The target is a helix-turn-helix domain-containing protein from Gammaproteobacteria: MSHDSPLPLRLRQARERKGLSQRRLGLNAGLDELSASPRINHYERGRHAPDYSTLSRLAWVLEVPVAFFYAGEDELADWLLLWQEVPQPVRQQTLAELRAHRDEE

The starting binder is a nanobody, numbered sequentially along its chain: QVQLQESGGGLVQPGGSLRLSCAASGRTLSDYWVSWFRQAPGKEREFVAVADWPGGTTFYADSVQGRFTVSRDDAKNTVYLQMNSLKPEDTAVYYCAISRSGRGYSGPDYWGQGTQVTVSA

Backbone model:
């Protein structure tokens, strides 16, 4: 394959999860009207990678953390989506439990 | 209850500048992402700028990049949109909006009432 990045797949997954067309995603992320659809299409085909600023705007529209686009494993991608919804006290308890487990080994 | 009040709109000539303010009461803005949207007559509301208040990151739509700047004043619980080099295409009602996370675009928690910006020769 001509690229190894999970970004094209993750972008399409997040866009489809929100029910957005490529054009609507680009417009919502503030891309120029004439280039919105072709730019998103190129990102999803792996022809170009968005820069961090553009990717951050896409992440904001799609309601995913930027890290989601770089999750090569499906389990990690799902973890990132769930983690952003976890209240801070639960996050701290979860981290403490994971650290304790690591230290026991 | 959160109340958002925009101000600073008005009539300005092309190439001019305006500074919009979004003042909040009822909640501290530091708990939220703050965004600016605009809507021209007969058009859909569109994203203009967003500020990740805790992280300090800002994003701008392509059409305003380099001309508009978001800033904030924590002591006044206020966010600003500095608009320079204004064009007739910038004519719209401008809204501020807030959300608890970076997911404010499709469903912000609270919206302001809007302030009119008109750019006309």
């Amino acid at each position: 394959m001509s690229h190894d990045s999970p970004l094209p797949l993750r972008l399409r997954q997040a866009r489809e999860r929100k029910g957005l067309s490529q054009r609507r995603l680009g417009l919502n992320a503030g891309l120029d009207e004439l280039s919105a659809s072709p730019r998103i299409n190129h990102y999803e085909r792996g022809r170009h990678a968005p820069d961090y600023s553009t990717l951050s705007r896409l992440a904001w529209v799609l309601e995913v953390p930027v890290a989601f686009f770089y999750a090569g494993e499906d389990e990690l991608a799902d973890w990132l989506l769930l983690w952003q919804e976890v209240p801070q006290p639960v996050r701290q308890q979860t981290l403490a439990e994971l650290r304790a487990h690591r230290d026991e080994e | 209850q959160v109340q958002l009040q925009e101000s600073g709109g008005g009539l300005v000539q092309p190439g001019g500048s305006l500074r919009l303010s979004c003042a909040a009461s009822g909640r501290t803005l530091s708990d939220y992402w703050v965004s600016w949207f605009r809507q021209a007559p007969g058009k859909e509301r569109e994203f203009v700028a967003v500020a990740d208040w805790p992280g300090g990151t800002t994003f701008y739509a392509d059409s305003v990049q380099g001309r508009f700047t978001v800033s904030r004043d924590d002591a006044k619980n206020t966010v600003y949109l500095q608009m320079n080099s204004l064009k007739p295409e910038d004519t719209a009602v401008y809204y501020c909006a807030i959300s608890r996370s970076g997911r404010g675009y499709s469903g912000p928690d609270y919206w302001g009432q809007g302030t009119q910006v008109t750019v006309s020769a």

The site spans helices and their adjoining loops. The target's W60 lies against the binder's W33, F37, F47, V50, F59 and Y105. In the binder's framework, E44 forms a salt bridge with target R24, while D62 pairs with target R39 and R57 and hydrogen-bonds to the backbone at G30 and D32. Every structure and binding outcome here is computed, and none has been measured. Each variant is compared with the baseline, the best design up to that point.

What happens when the binder takes R103S and Y105I, both in CDR3? Predicted binding is greatly reduced. R103 hydrogen-bonds to target Q84 and touches E63, while Y105 hydrogen-bonds to target N28 and rests against W60 and V61. The variant cannot be placed reliably. Serine lacks arginine's reach and isoleucine lacks tyrosine's ring and hydroxyl, so either could contribute.

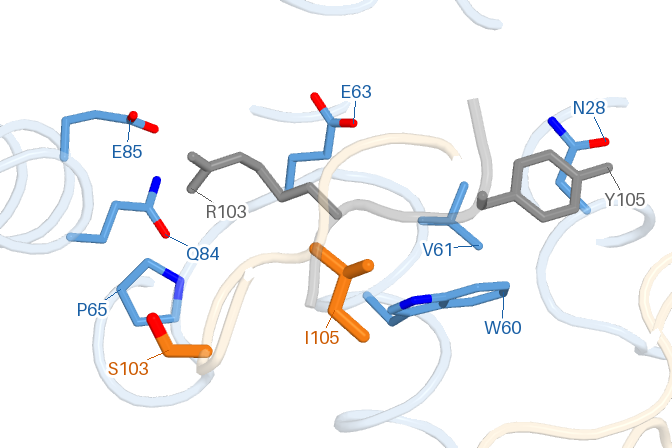
Y105I and R103S near target N28, W60, V61, E63 and Q84, with old side chains gray, new ones orange and target residues blue. These views use one predicted model apiece and draw its polar contacts as dashes; the text goes by what most predictions agree on, which may be fewer bonds.

What about S35L in CDR1, F59D in CDR2 and R103K in CDR3? The result is a predicted loss. L35 makes fuller contact with target W60 than serine does. D59 trades phenylalanine's packing against target S56, R57 and W60 for a hydrogen bond to S53 and a salt bridge with R57, and K103 moves to target Y52.

The binder shifts and its framework gains contacts with target N28, but D62 loses its salt bridge to R57, and Y105 no longer lies against N28 and W60. The new contacts apparently do not repay the old.

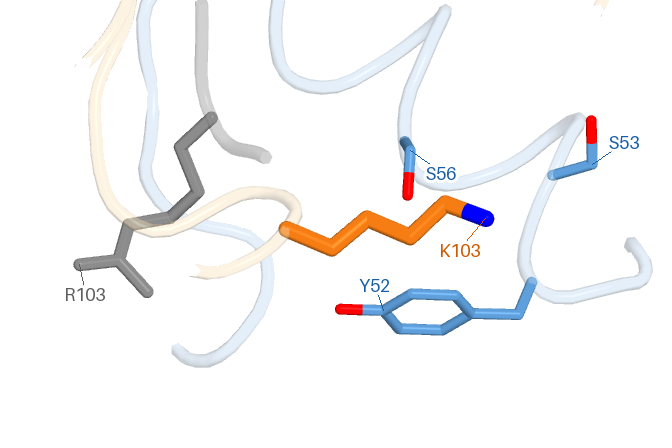
R103K in the shifted pose, beside target Y52, S53 and S56.

How does R103K fare with its neighbor G104L? Predicted affinity is much lower, and no dependable pose emerges. Lysine keeps the charge of R103, though it may not reproduce the bond to target Q84. G104 only grazes target W60, so its value could lie in letting CDR3 bend in ways leucine cannot.

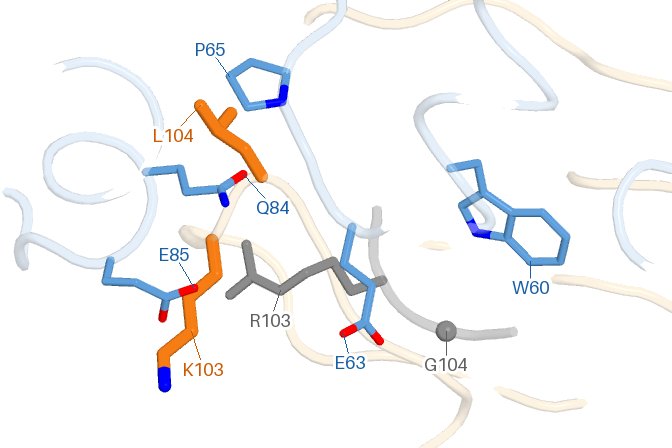
R103K and G104L laid onto the baseline pose near target W60, E63 and Q84.

Suppose the substitutions are F59P, Y105R and S106R? This set is computed to be highly unfavorable, leaving the binder's placement uncertain. It removes aromatic rings that lie against target W60, along with the serine that hydrogen-bonds to target E63. Proline may also distort the CDR2 strand.

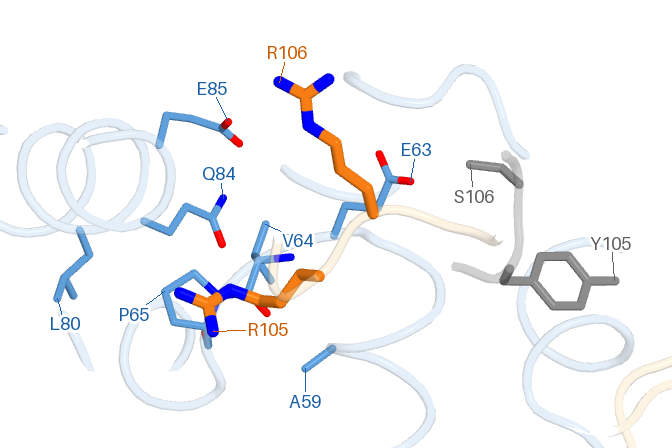
Y105R and S106R laid onto the baseline pose near target A59, E63 and V64.

What do P54A and F59L do to CDR2? Predicted binding is improved, and both enter the baseline. Position 54 has no consistent target contact before or after. L59 keeps phenylalanine's contacts with target S56 and R57 but gives up close packing with W60. A smaller hydrophobic side chain may sit more comfortably against this helix, or losing the proline may relax the loop.

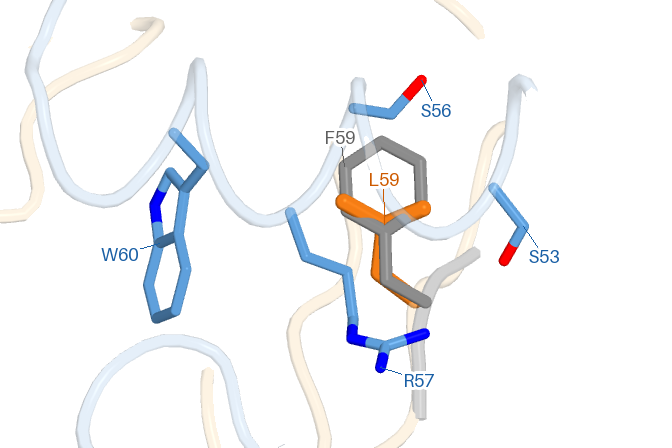
F59L beside target S53, S56, R57 and W60.

From there, what follows from L59I with R103K? The pair is predicted to weaken binding severely, and the complex has no trustworthy arrangement. L59 lies against target S56 and R57, while R103 now only brushes target W60, E63 and Q84. Isoleucine branches closer to the backbone than leucine and might fit poorly, although its effect is not isolated.

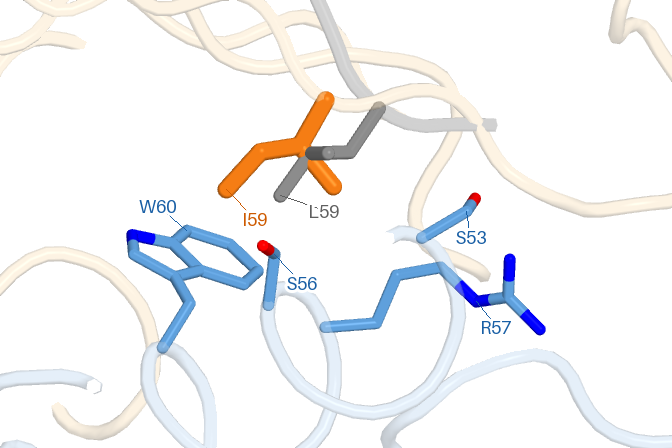
L59I beside target S53, S56, R57 and W60.

And if R103K is paired with V50A in CDR2? Predicted affinity is higher, so both are carried forward. A50 still contacts target W60, and K103 makes only glancing contact with target E63. Elsewhere, L59 now reaches W60 and Y105 gains a backbone hydrogen bond with it. Trimming valine may let the tryptophan settle deeper. Lysine at 103 is evidently acceptable in this setting, which casts suspicion on its earlier partners.

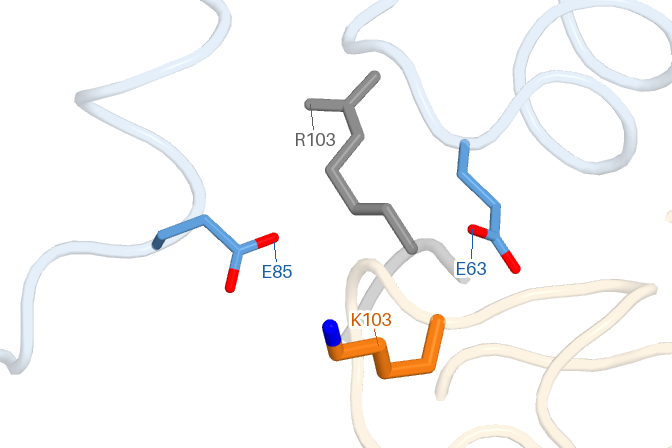
R103K in the new pose, near target E63 and E85.

How does the binder respond to S35D and L59Y? There is a large predicted loss, with no reliable docking. S35 sits at the edge of target W60, and L59 touches target S56, R57 and W60. Aspartate could bury a charge beside the tryptophan, and tyrosine could crowd the helix.

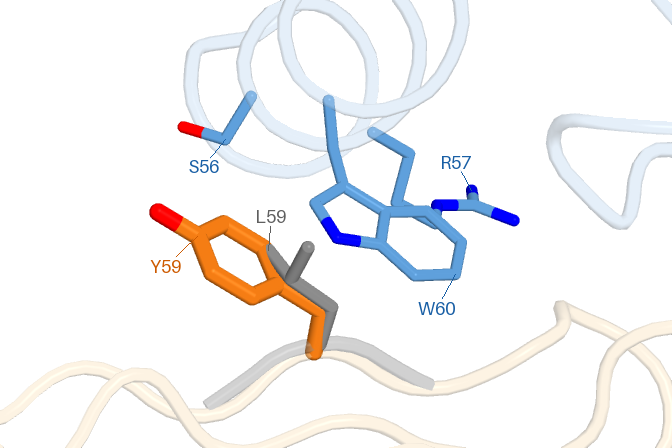
L59Y laid onto the baseline pose near target S56, R57 and W60.

What comes of G102Y, G104I and S106K together in CDR3? Predicted binding is sharply reduced, and the pose is unresolved. Both glycines skim the target near E63, and S106 hydrogen-bonds to that glutamate through its side chain and backbone. Lysine complements the charge in principle, but three larger side chains may disrupt the loop's fit.

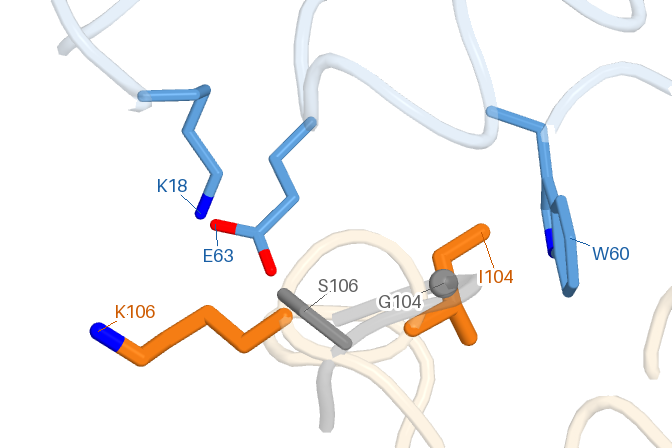
S106K and G104I near target K18, W60 and E63.

What is the effect of T57I with L59F, which restores the original phenylalanine? The combination is computed to be unfavorable. Binder position 57 stays clear of the target, and F59 touches the same target residues as leucine: S56, R57 and W60. However, D62 loses its packing against target G30, and S106 loses its backbone bond to target E63. The larger ring may nudge the binder out of register.

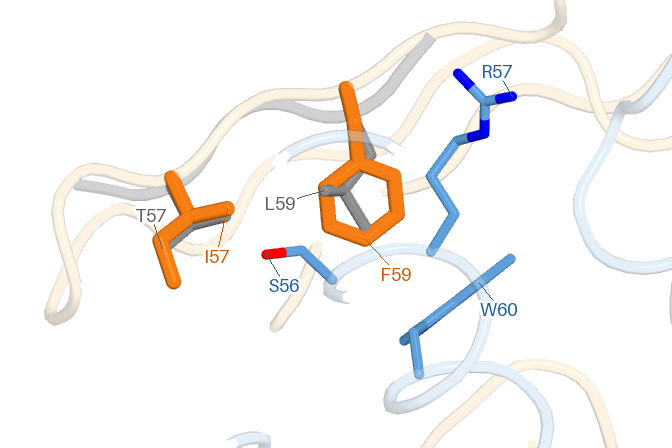
L59F and T57I, with target S56, R57 and W60.

Where do G104M and Y105V lead? Predicted affinity is far lower, and the variant finds no convincing position. Valine cannot span target N28, W60 and V61 as Y105 does, and it has no hydroxyl to offer N28. Methionine adds bulk where glycine lightly touches W60 and E63. Either change could unsettle CDR3.

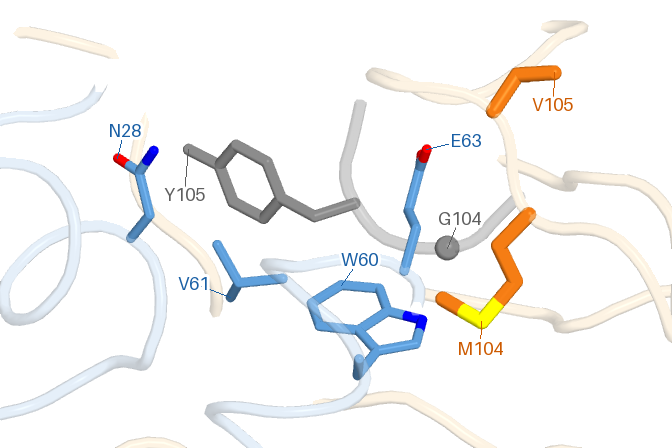
Y105V and G104M laid onto the baseline pose near target N28, W60, V61 and E63.

What about introducing two charges, G102D and S106R? They are predicted to weaken binding greatly, with no credible pose to inspect. G102 lies close to target E63 and Q84, so aspartate might be repelled by the glutamate. Arginine could pair with E63, but may be too long to replace serine's close hydrogen bonding.

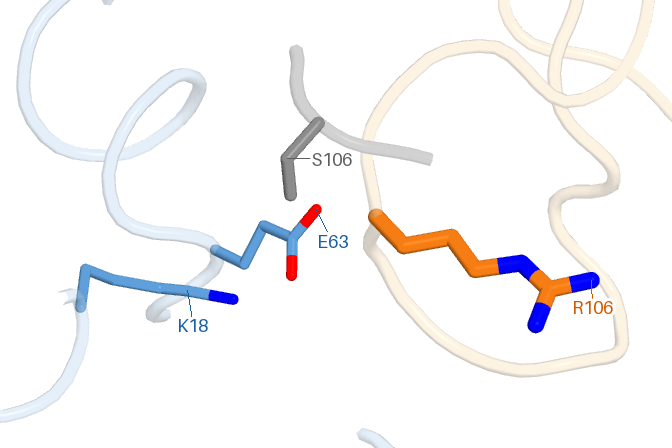
S106R laid onto the baseline pose near target K18 and E63.

How do W33I in CDR1 and G104T in CDR3 play out? The predicted loss is steep, and the binder's position becomes uncertain. W33 presents a broad aromatic face to target W60, which isoleucine cannot match. Threonine, branched next to the backbone, may restrict the loop where G104 passes target W60 and E63.

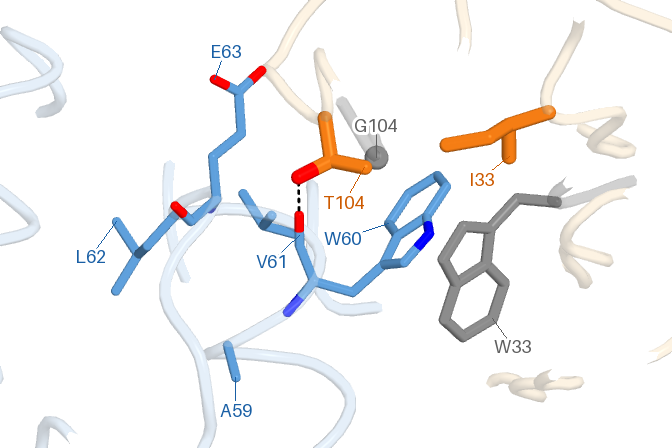
G104T and W33I near target A59, W60, V61 and E63.

What happens with two aromatic substitutions, G102Y and Y105W? Predicted binding is reduced. Y102 only brushes target Q84 and E85, where glycine brushes E63 and Q84. W105 keeps contact with target W60, but loses the tyrosine's contacts with N28 and V61 and its backbone bond to W60. This suggests that an aromatic ring alone does not do tyrosine's whole job.

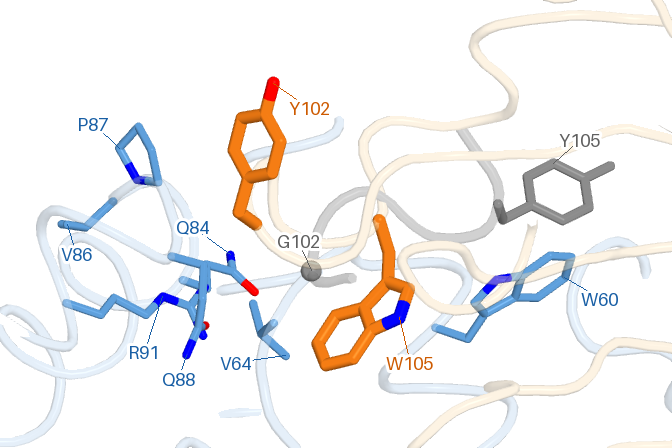
Y105W and G102Y in the new pose, near target W60, V64, Q84 and Q88.

What if CDR3 takes S106G and G107V? The pair is computed to be strongly unfavorable and yields no settled complex. Glycine removes the hydroxyl that S106 offers target E63, while valine adds bulk where G107 just reaches the same residue. A lost hydrogen bond and an altered loop shape are both plausible causes.

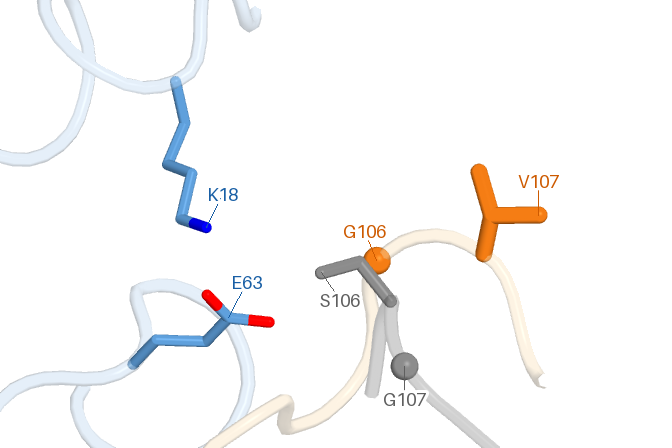
S106G and G107V near target K18 and E63.

How about V34T in CDR1, T57I in CDR2 and P108L in CDR3? This is a predicted gain, and all three join the baseline. None of these positions touches the target consistently before or after, and D62 even loses its packing against target G30. The contacts therefore do not explain the result, though effects on loop shape are possible. T57I has now appeared in both a loss and a gain, so its own contribution remains unknown.

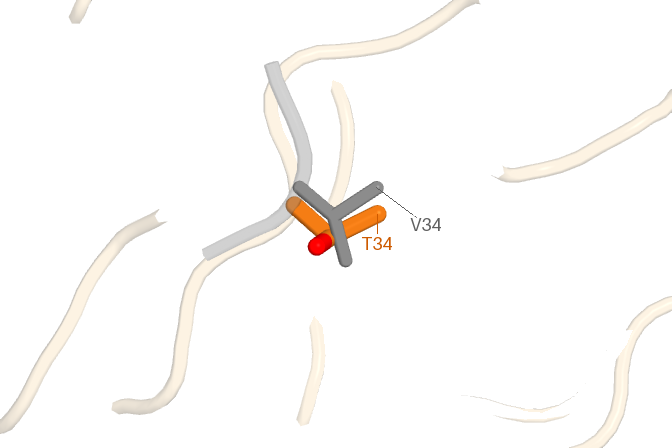
V34T, with no target residue close enough to be drawn.

What do G104N and Y105R bring? Predicted affinity is much lower. N104 skims target W60 and E63 just as glycine does. R105 lies against target E63, abandoning the tyrosine's contacts with N28, W60 and V61, while the binder's S35 and F47 lose contact with target W60 and A29, respectively. Exchanging the ring for a charge seems to loosen the hydrophobic center.

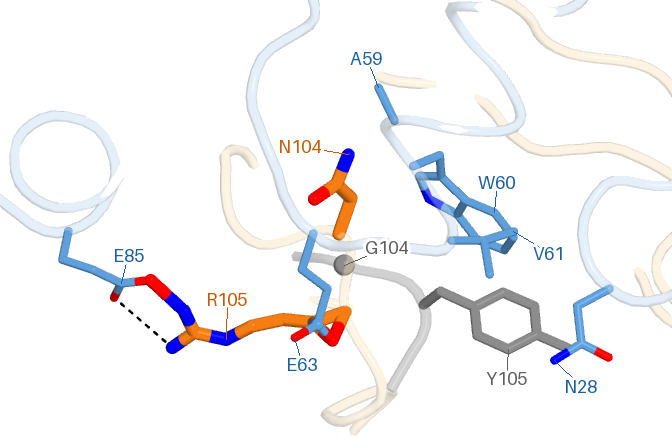
Y105R and G104N near target N28, W60, V61 and E63.

The best design overall carries V34T, V50A, P54A, T57I, F59L, R103K and P108L. Its predicted binding is greatly improved over the start, with moderate confidence in the modelled interface. Its sequence is: QVQLQESGGGLVQPGGSLRLSCAASGRTLSDYWTSWFRQAPGKEREFVAAADWAGGITLYADSVQGRFTVSRDDAKNTVYLQMNSLKPEDTAVYYCAISRSGKGYSGLDYWGQGTQVTVSA

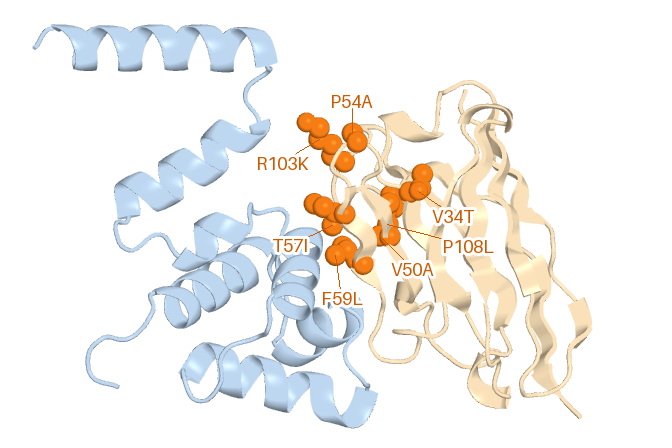
The final complex, with the target pale blue, the binder pale orange and the side chains that differ from the start as orange spheres.

For this target, the predictions favor a close, largely hydrophobic enclosure for its W60. The binder builds this from aromatic W33, F47 and Y105, small residues at 35 and 50, and leucine at 59. Tyrosine at 105 also reaches target V61 and hydrogen-bonds to N28, and every variant replacing it has lower predicted affinity. Around this center, the best design keeps acidic E44 opposite target R24, acidic D62 opposite R39 and R57, and the small, polar S106 beside E63. The two acidic residues are never varied, so their importance is inferred from contacts alone.

The predictions discourage replacing the CDR3 glycines at 102, 104 and 107, putting long basic side chains at 105 or 106, shrinking W33, or placing an acid at 35 or 59. These substitutions all come in combinations, so each warning is provisional. What the predictions favor is keeping W33, Y105 and the glycine-rich loop around S106, with modestly sized hydrophobic side chains at 50 and 59.